# Side-chain replacements in a nanobody against a DUF2089 protein

The target was a DUF2089 domain-containing protein from the Terrabacteria group.

Target sequence: MKSDWIFNLDDNEIAFIKQFILSSGSLKSMANYYDSSYHIIRNNLNQLIEKVKLMEVDEDPYVKFIKSLALQDKYDYETTKKLIDKYNERRQANE

Starting nanobody, numbered sequentially along the chain: QVQLVESGGGVVQPGRSLRLSCAASGFFVIVKTSGWYRQAPGKQRELVASIRSYDGSTYYADSVKGRFTISRDNSKNTMYLQMNSLKPEDTAVYYCAKLVQYFGGSTYYVWGQGTQVTVSS

All structures and binding changes described here were predicted by a computational model, not observed in experiments.

## Trial 1: V29Y

For V29Y, the predicted call was worse than the starting design. V29, in the binder's CDR1, had only grazed target I40 and N44, and with tyrosine there the complex could not be modelled reliably. The ring may have been too bulky, though such light contacts offered little explanation. The starting design remained the current lead.

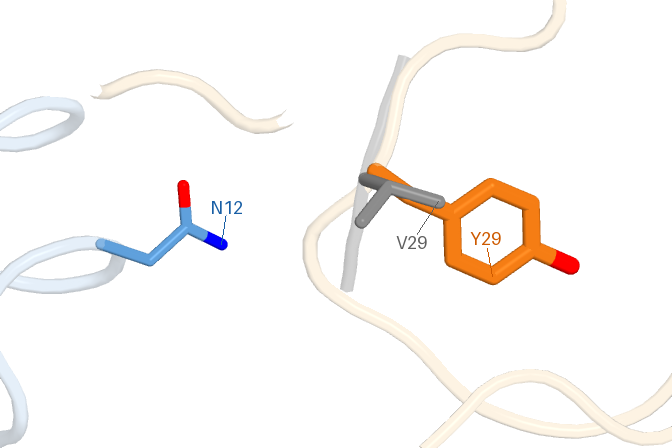
V29Y is shown with target N12, the old side chain in gray, the new one in orange and the target residue in blue. These views use one predicted model apiece and draw its polar contacts as dashes; the text goes by what most predictions agree on, which may be fewer bonds.

## Trial 2: I30Y

The I30Y variant's engagement with the target was predicted to fade sharply. I30, also in CDR1, had rested against target Y34, and the variant had no dependable binding geometry. A long, rigid phenol probably could not fit where the branched aliphatic chain had sat.

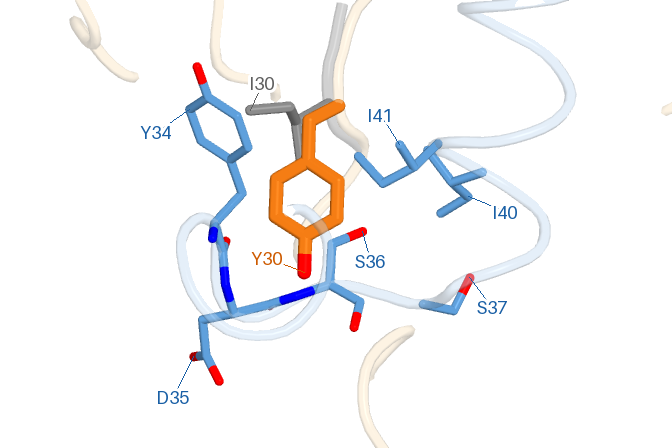
I30Y is laid onto the earlier design's pose, with target Y34, D35, S36, S37, I40 and I41.

## Trial 3: F28V

F28V, within CDR1, disfavored binding in the prediction. F28 had lain across target N12, E13, F16, N44 and L48, with a backbone hydrogen bond to N12. The variant could not be placed with confidence. Valine's branching close to the backbone may have suited this loop poorly, but no contacts were available to confirm that.

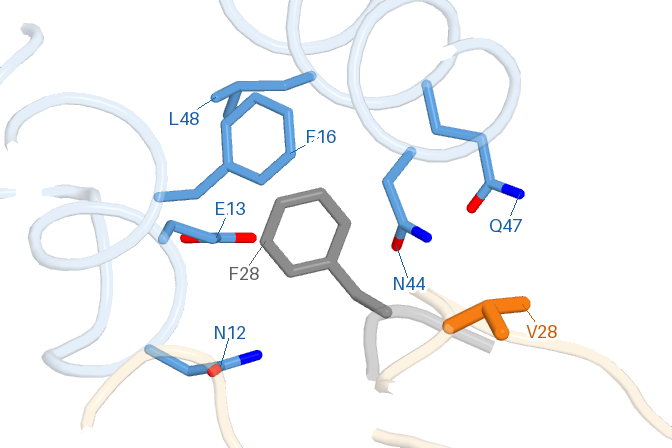
F28V is shown with target N12, E13, F16, N44, Q47 and L48.

## Trial 4: I30F

Put simply, I30F was expected to make the binder stick much less tightly. As with tyrosine, no trustworthy arrangement replaced the packing of isoleucine against target Y34. Since phenylalanine lacks the hydroxyl, the aromatic ring itself was the likely problem in both variants.

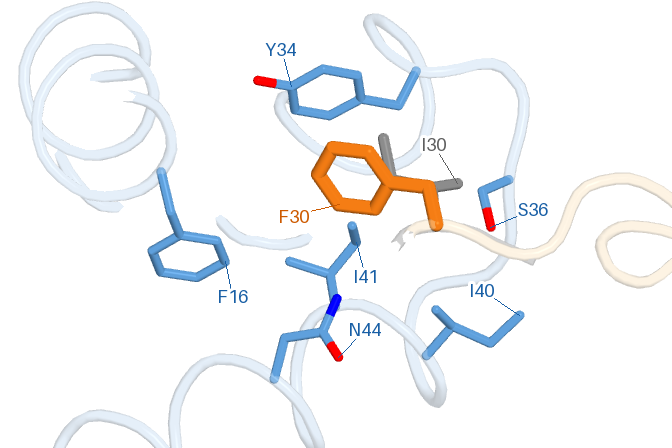
I30F is superposed on the earlier design's pose, with target F16, Y34, S36, I40, I41 and N44.

## Trial 5: F103S

The computed call on F103S was far worse. F103, in the binder's CDR3, had nestled among target N12, A15, F16, Y34 and N44, with backbone hydrogen bonds to N12 and Y34. The serine variant settled into no convincing pose. A small polar side chain presumably could not cover this partly aromatic patch.

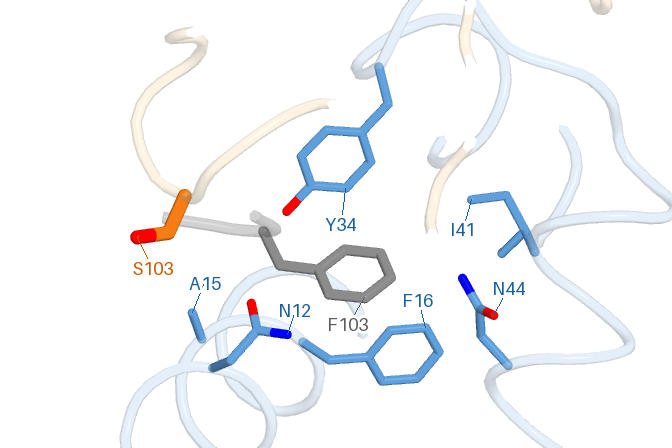
F103S is laid onto the earlier design's pose, with target N12, A15, F16, Y34, I41 and N44.

## Trial 6: F28L

The F28L variant's modelled engagement remained about steady. Leucine kept the backbone hydrogen bond to target N12 and the packing against E13, N44 and L48, but no longer packed against N12 or F16. Binder K32 gained a hydrogen bond to the backbone of target D35, while binder Y54 lost contact with that aspartate. Leucine apparently covered enough of the ring's footprint here, but it offered no advantage and was not kept.

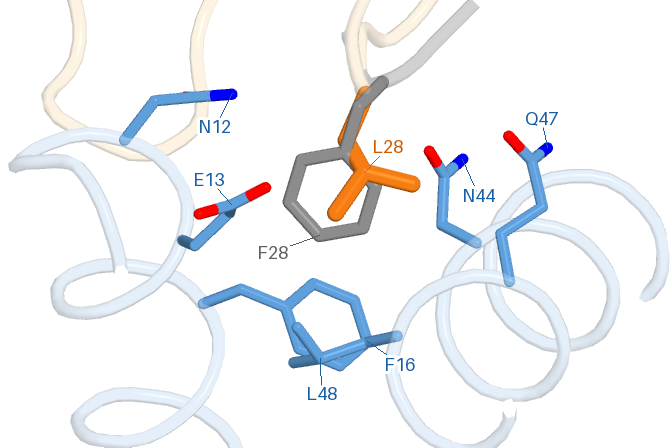
F28L is shown with target N12, E13, F16, N44, Q47 and L48.

## Trial 7: K32N

K32N, within CDR1, was predicted to disfavor binding. The lysine had donated a hydrogen bond to the backbone of target Y34, and with asparagine the binder's placement became uncertain. Asparagine can also donate, but it is shorter and uncharged, and may not have reached the same carbonyl.

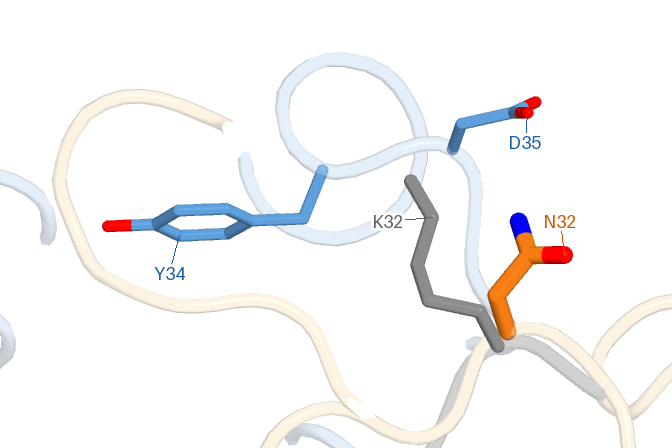
K32N is overlaid on the earlier design's pose, with target Y34 and D35.

## Trial 8: S53E

In plain terms, S53E made the binder stick more tightly in the model. S53, in CDR2, had only skimmed target S36, S37 and I40. Glutamate packed against them and hydrogen-bonded to S37. Binder V31 also came against target I40, and binder R52 formed a salt bridge with target D35. Either the longer reach or the negative charge could have helped along this polar target loop. S53E was carried forward in the current lead.

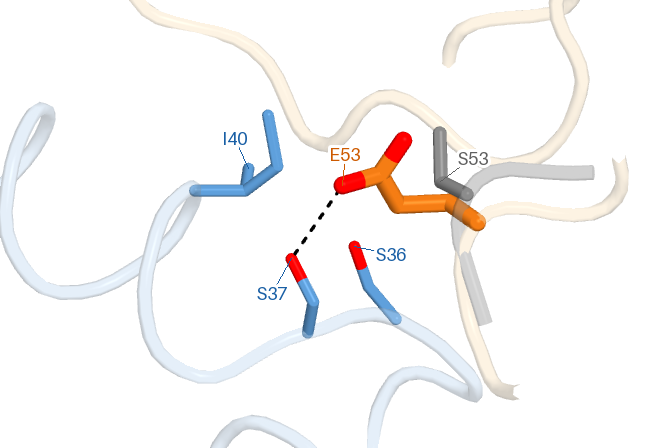
S53E is shown with target S36, S37 and I40.

## Trial 9: E53D

For E53D, the predicted call was no real difference from the current lead. The shorter aspartate gave up target S36 and S37 and scarcely reached I40. Binder V31 lost its backbone hydrogen bond to target S36 and its packing against I40, and the salt bridge from binder R52 to target D35 disappeared, although binder K32 gained a bond to the D35 backbone.

The contacts did not explain why so much could be lost at so little cost. The charge shared by both acids perhaps mattered more than their particular contacts. E53 stayed.

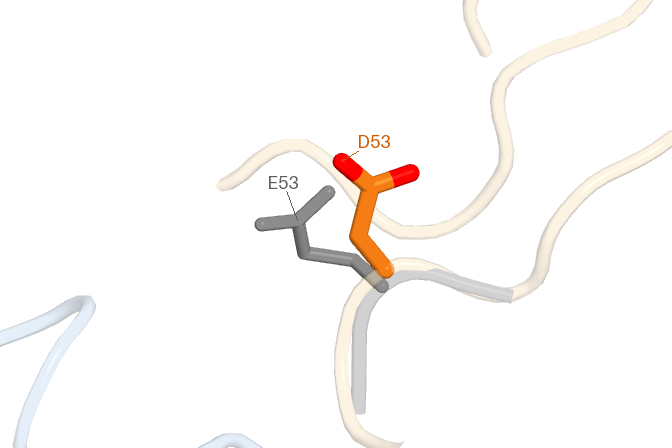
E53D is shown with the old binder laid onto the new pose and no target residue close enough to be drawn.

## Trial 10: I30N

The I30N variant's predicted engagement fell steeply. Asparagine exchanged the packing against target Y34 for hydrogen bonds to the Y34 backbone and to S36. The salt bridge with target D35 passed from binder R52 to K32, binder E53 stopped packing against target S37, and binder F27 lost a backbone hydrogen bond to target Q47. An amide must shed water to enter an interface, and the new bonds probably did not repay that cost and the surrounding losses.

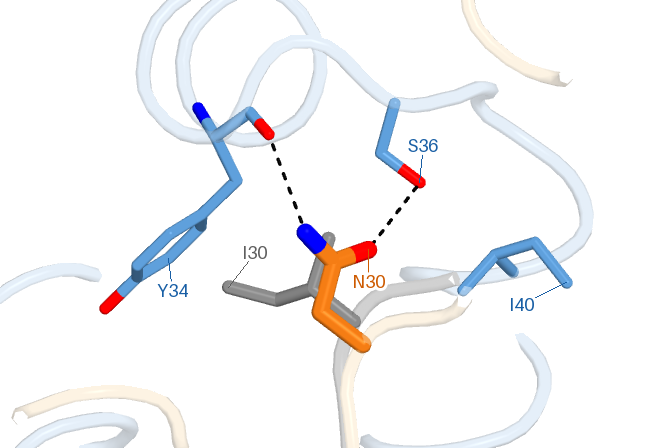
I30N is shown with target Y34, S36 and I40.

## Trial 11: F103Y

F103Y, within CDR3, favored binding in the model. Tyrosine preserved the backbone hydrogen bonds to target N12 and Y34 and the packing against A15, F16, Y34 and N44, while adding contact with I41 and a hydrogen bond to N44. Elsewhere, binder Y54 met target N32, and binder F27 lost its backbone bond to target Q47. The site seemed to suit a ring with a polar tip, able to serve both its hydrophobic residues and the asparagine. F103Y joined S53E in the current lead.

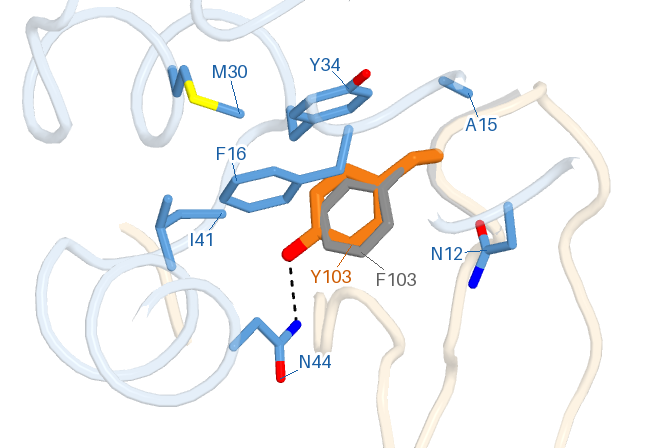
F103Y is shown with target N12, A15, F16, M30, Y34, I41 and N44.

## Trial 12: V31I

Put simply, V31I was expected to leave the binder sticking much as before. Both residues at this CDR1 position made a backbone hydrogen bond to target S36 and leaned against I40. The extra carbon found no new partner, which probably explained the neutral result, and valine was retained.

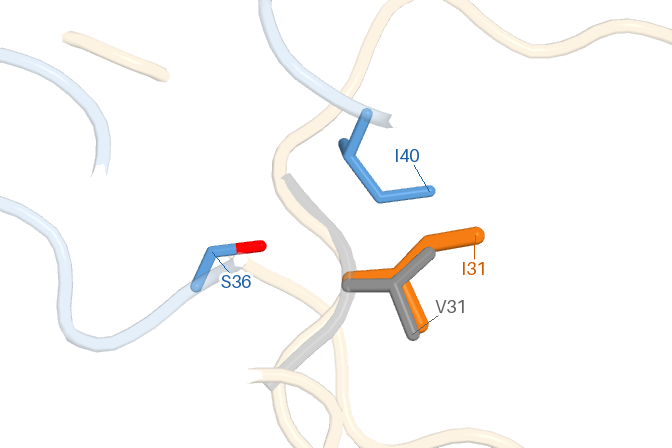
V31I is shown with target S36 and I40.

## Trial 13: F28L

For F28L on the S53E+F103Y background, the computed call was worse. Leucine held the backbone hydrogen bond to target N12 and touched E13, F16, N44 and L48, giving up only the packing against N12. Farther away, binder R52 lost its salt bridge with target D35, and binder E53 no longer packed against target S36 and S37. A replacement that had been neutral earlier thus carried a cost here, possibly through a small shift that loosened CDR2. The current lead was unchanged.

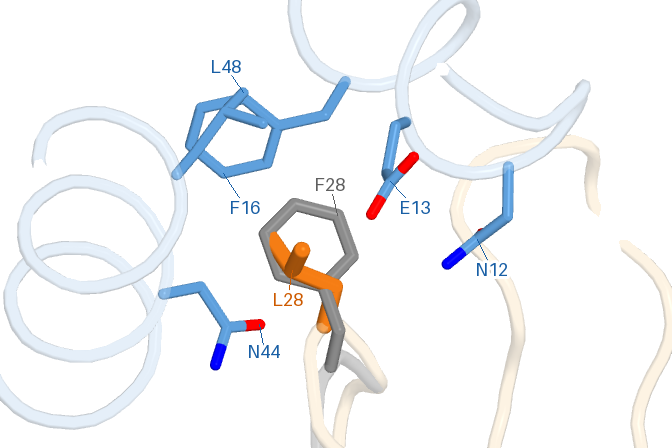
F28L is shown with target N12, E13, F16, N44 and L48.

## Trial 14: I30S

The I30S variant's engagement was predicted to hold roughly steady. Serine still lay against target Y34. Binder F27 regained its backbone bond to target Q47, binder K32 replaced R52 in the salt bridge with target D35, and binder E53 lost its hold on target S37. With position 30 only lightly engaged, a small residue could apparently be accommodated, although rings and an amide had not been in earlier backgrounds. The current lead kept I30.

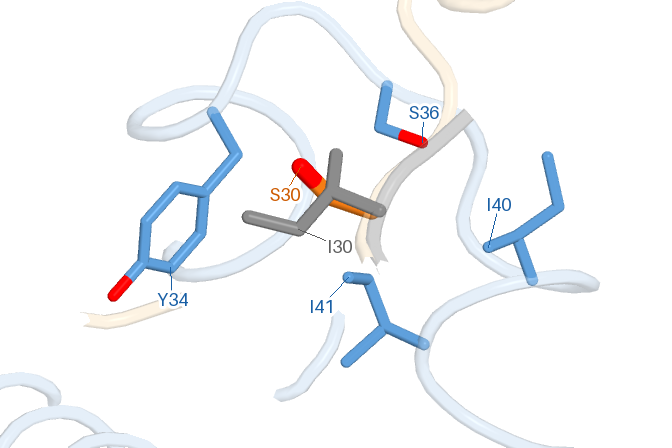
I30S is shown with target Y34, S36, I40 and I41.

## Trial 15: F28N

F28N, within CDR1, was predicted to favor binding. Asparagine itself did very little, abandoning the phenylalanine's packing and backbone hydrogen bond and merely brushing target N44 and Q47. Around it, however, the interface reorganized. Binder Y103 now lay against target N12, E13, F16, N44 and L48, the very surface F28 had covered. Binder I30 gained target F16, I40 and I41, taking over much of the tyrosine's former site.

In exchange, Y103 lost its backbone bond to target N12 and its contact with A15, and binder N74 left target H39. The benefit probably came from the repacking that removal of the ring allowed. Valine and leucine, being hydrophobic, may have been less ready to vacate that surface. The current lead became F28N+S53E+F103Y.

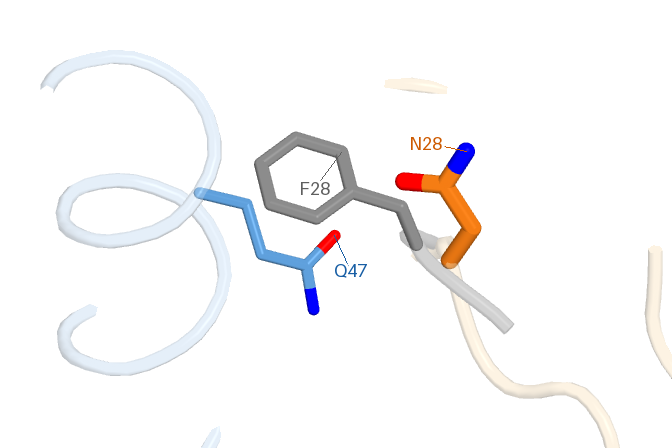
F28N is shown with target Q47, with the old binder laid onto the new pose.

## Trial 16: I30S

In plain terms, I30S on the background containing N28 was expected to make the binder stick far less tightly. I30 had by then been surrounded by target F16, Y34, I40, I41 and N44, and the serine variant yielded no reliable complex. Serine had sufficed when the position packed only against Y34, but it presumably left this larger hydrophobic site unfilled. I30 was kept.

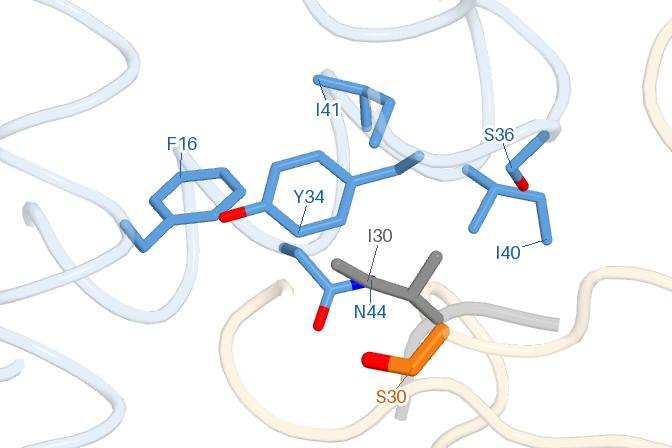
I30S is laid onto the earlier design's pose, with target F16, Y34, S36, I40, I41 and N44.

## Trial 17: G104Q

The predicted call on G104Q was far worse. G104, in CDR3, had made a main-chain hydrogen bond with the backbone of target N12. Glutamine instead packed against target A15, Y33 and Y34 and hydrogen-bonded to Y33. Binder Y102 picked up target D10, and binder G105 made a backbone bond to target N12.

Against those gains, binder I30, E53 and Q101 lost their packing with target N44, S37 and Y34, respectively. The contacts alone did not account for so large a drop. Glycine may have permitted a loop conformation or close approach that glutamine strained, and it was retained.

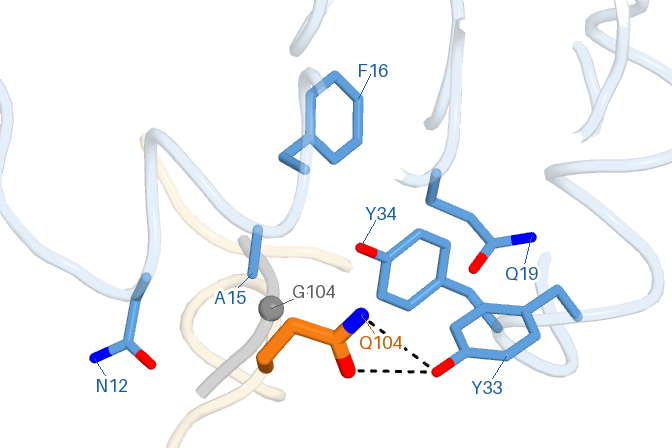
G104Q is shown with target N12, A15, F16, Q19, Y33 and Y34.

## Trial 18: Y103Q

The Y103Q variant's computed engagement weakened greatly. Tyrosine had covered target N12, E13, F16, N44 and L48 and hydrogen-bonded to the backbone of N44 and L48. Glutamine packed only against N12 and F16, with a hydrogen bond to N44 and a backbone bond to target Y34.

Binder F27 and N74 gained contacts with target Q47 and H39, respectively, but binder I30 lost target I40, binder E53 stopped packing against target S37, and binder Y102 lost its bond to target E13. As with serine, a polar group seemed no substitute for the broad face of a ring, and Y103 stayed.

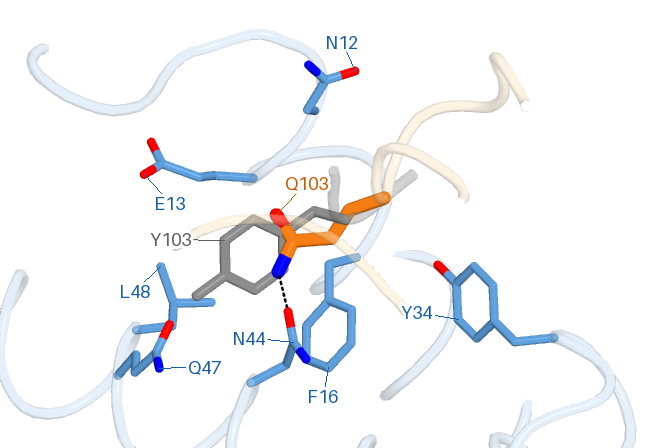
Y103Q is shown with target N12, E13, F16, Y34, N44, Q47 and L48.

## F28N+S53E+F103Y

The best design overall carried F28N+S53E+F103Y. It was predicted to bind far better than the starting nanobody, and its interface was modelled with confidence.

Final sequence: QVQLVESGGGVVQPGRSLRLSCAASGFNVIVKTSGWYRQAPGKQRELVASIREYDGSTYYADSVKGRFTISRDNSKNTMYLQMNSLKPEDTAVYYCAKLVQYYGGSTYYVWGQGTQVTVSS

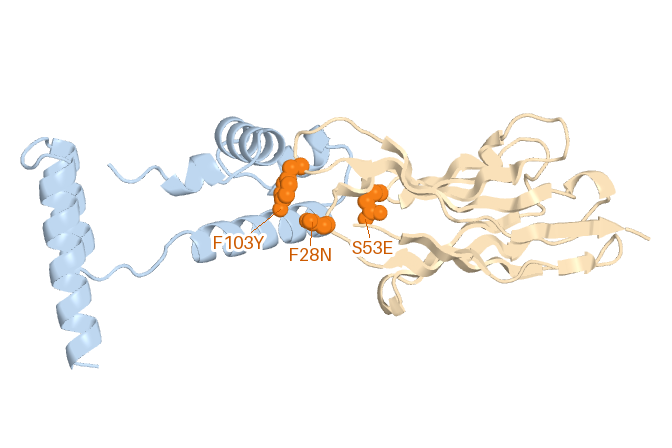
The whole final complex is shown with the target in pale blue, the binder in pale orange and the side chains that differ from the start as orange spheres.

## What this target wanted from a binder

The predictions favored two hydrophobic anchors around target F16. One was isoleucine at binder position 30, which also met target Y34, I40, I41 and N44. The other was an aromatic ring at binder position 103, preferably tyrosine, which could both cover the helical surface and hydrogen-bond to it. They did best with asparagine at binder position 28, largely withdrawn from the interface.

Along the target's Y34 to S37 stretch, the predictions favored polar partners: lysine at binder position 32 to reach the backbone, and an acidic residue at 53, with glutamate and aspartate about equal. Binder R52 paired with target D35 and binder Y54 bonded to target N32, though neither was varied. Valine and isoleucine served equally at binder position 31, valine was preferred to tyrosine at 29, and glycine was strongly preferred to glutamine at 104.

The binder replacements most disfavored were rings or asparagine at 30, serine there once the position was well enclosed, loss of the ring at 103, and glutamine at 104. Valine at 28 and asparagine at 32 cost less, but were still predicted to weaken binding. New hydrogen bonds did not guarantee a better prediction, and tolerance of F28L or I30S in one background did not carry over to the next.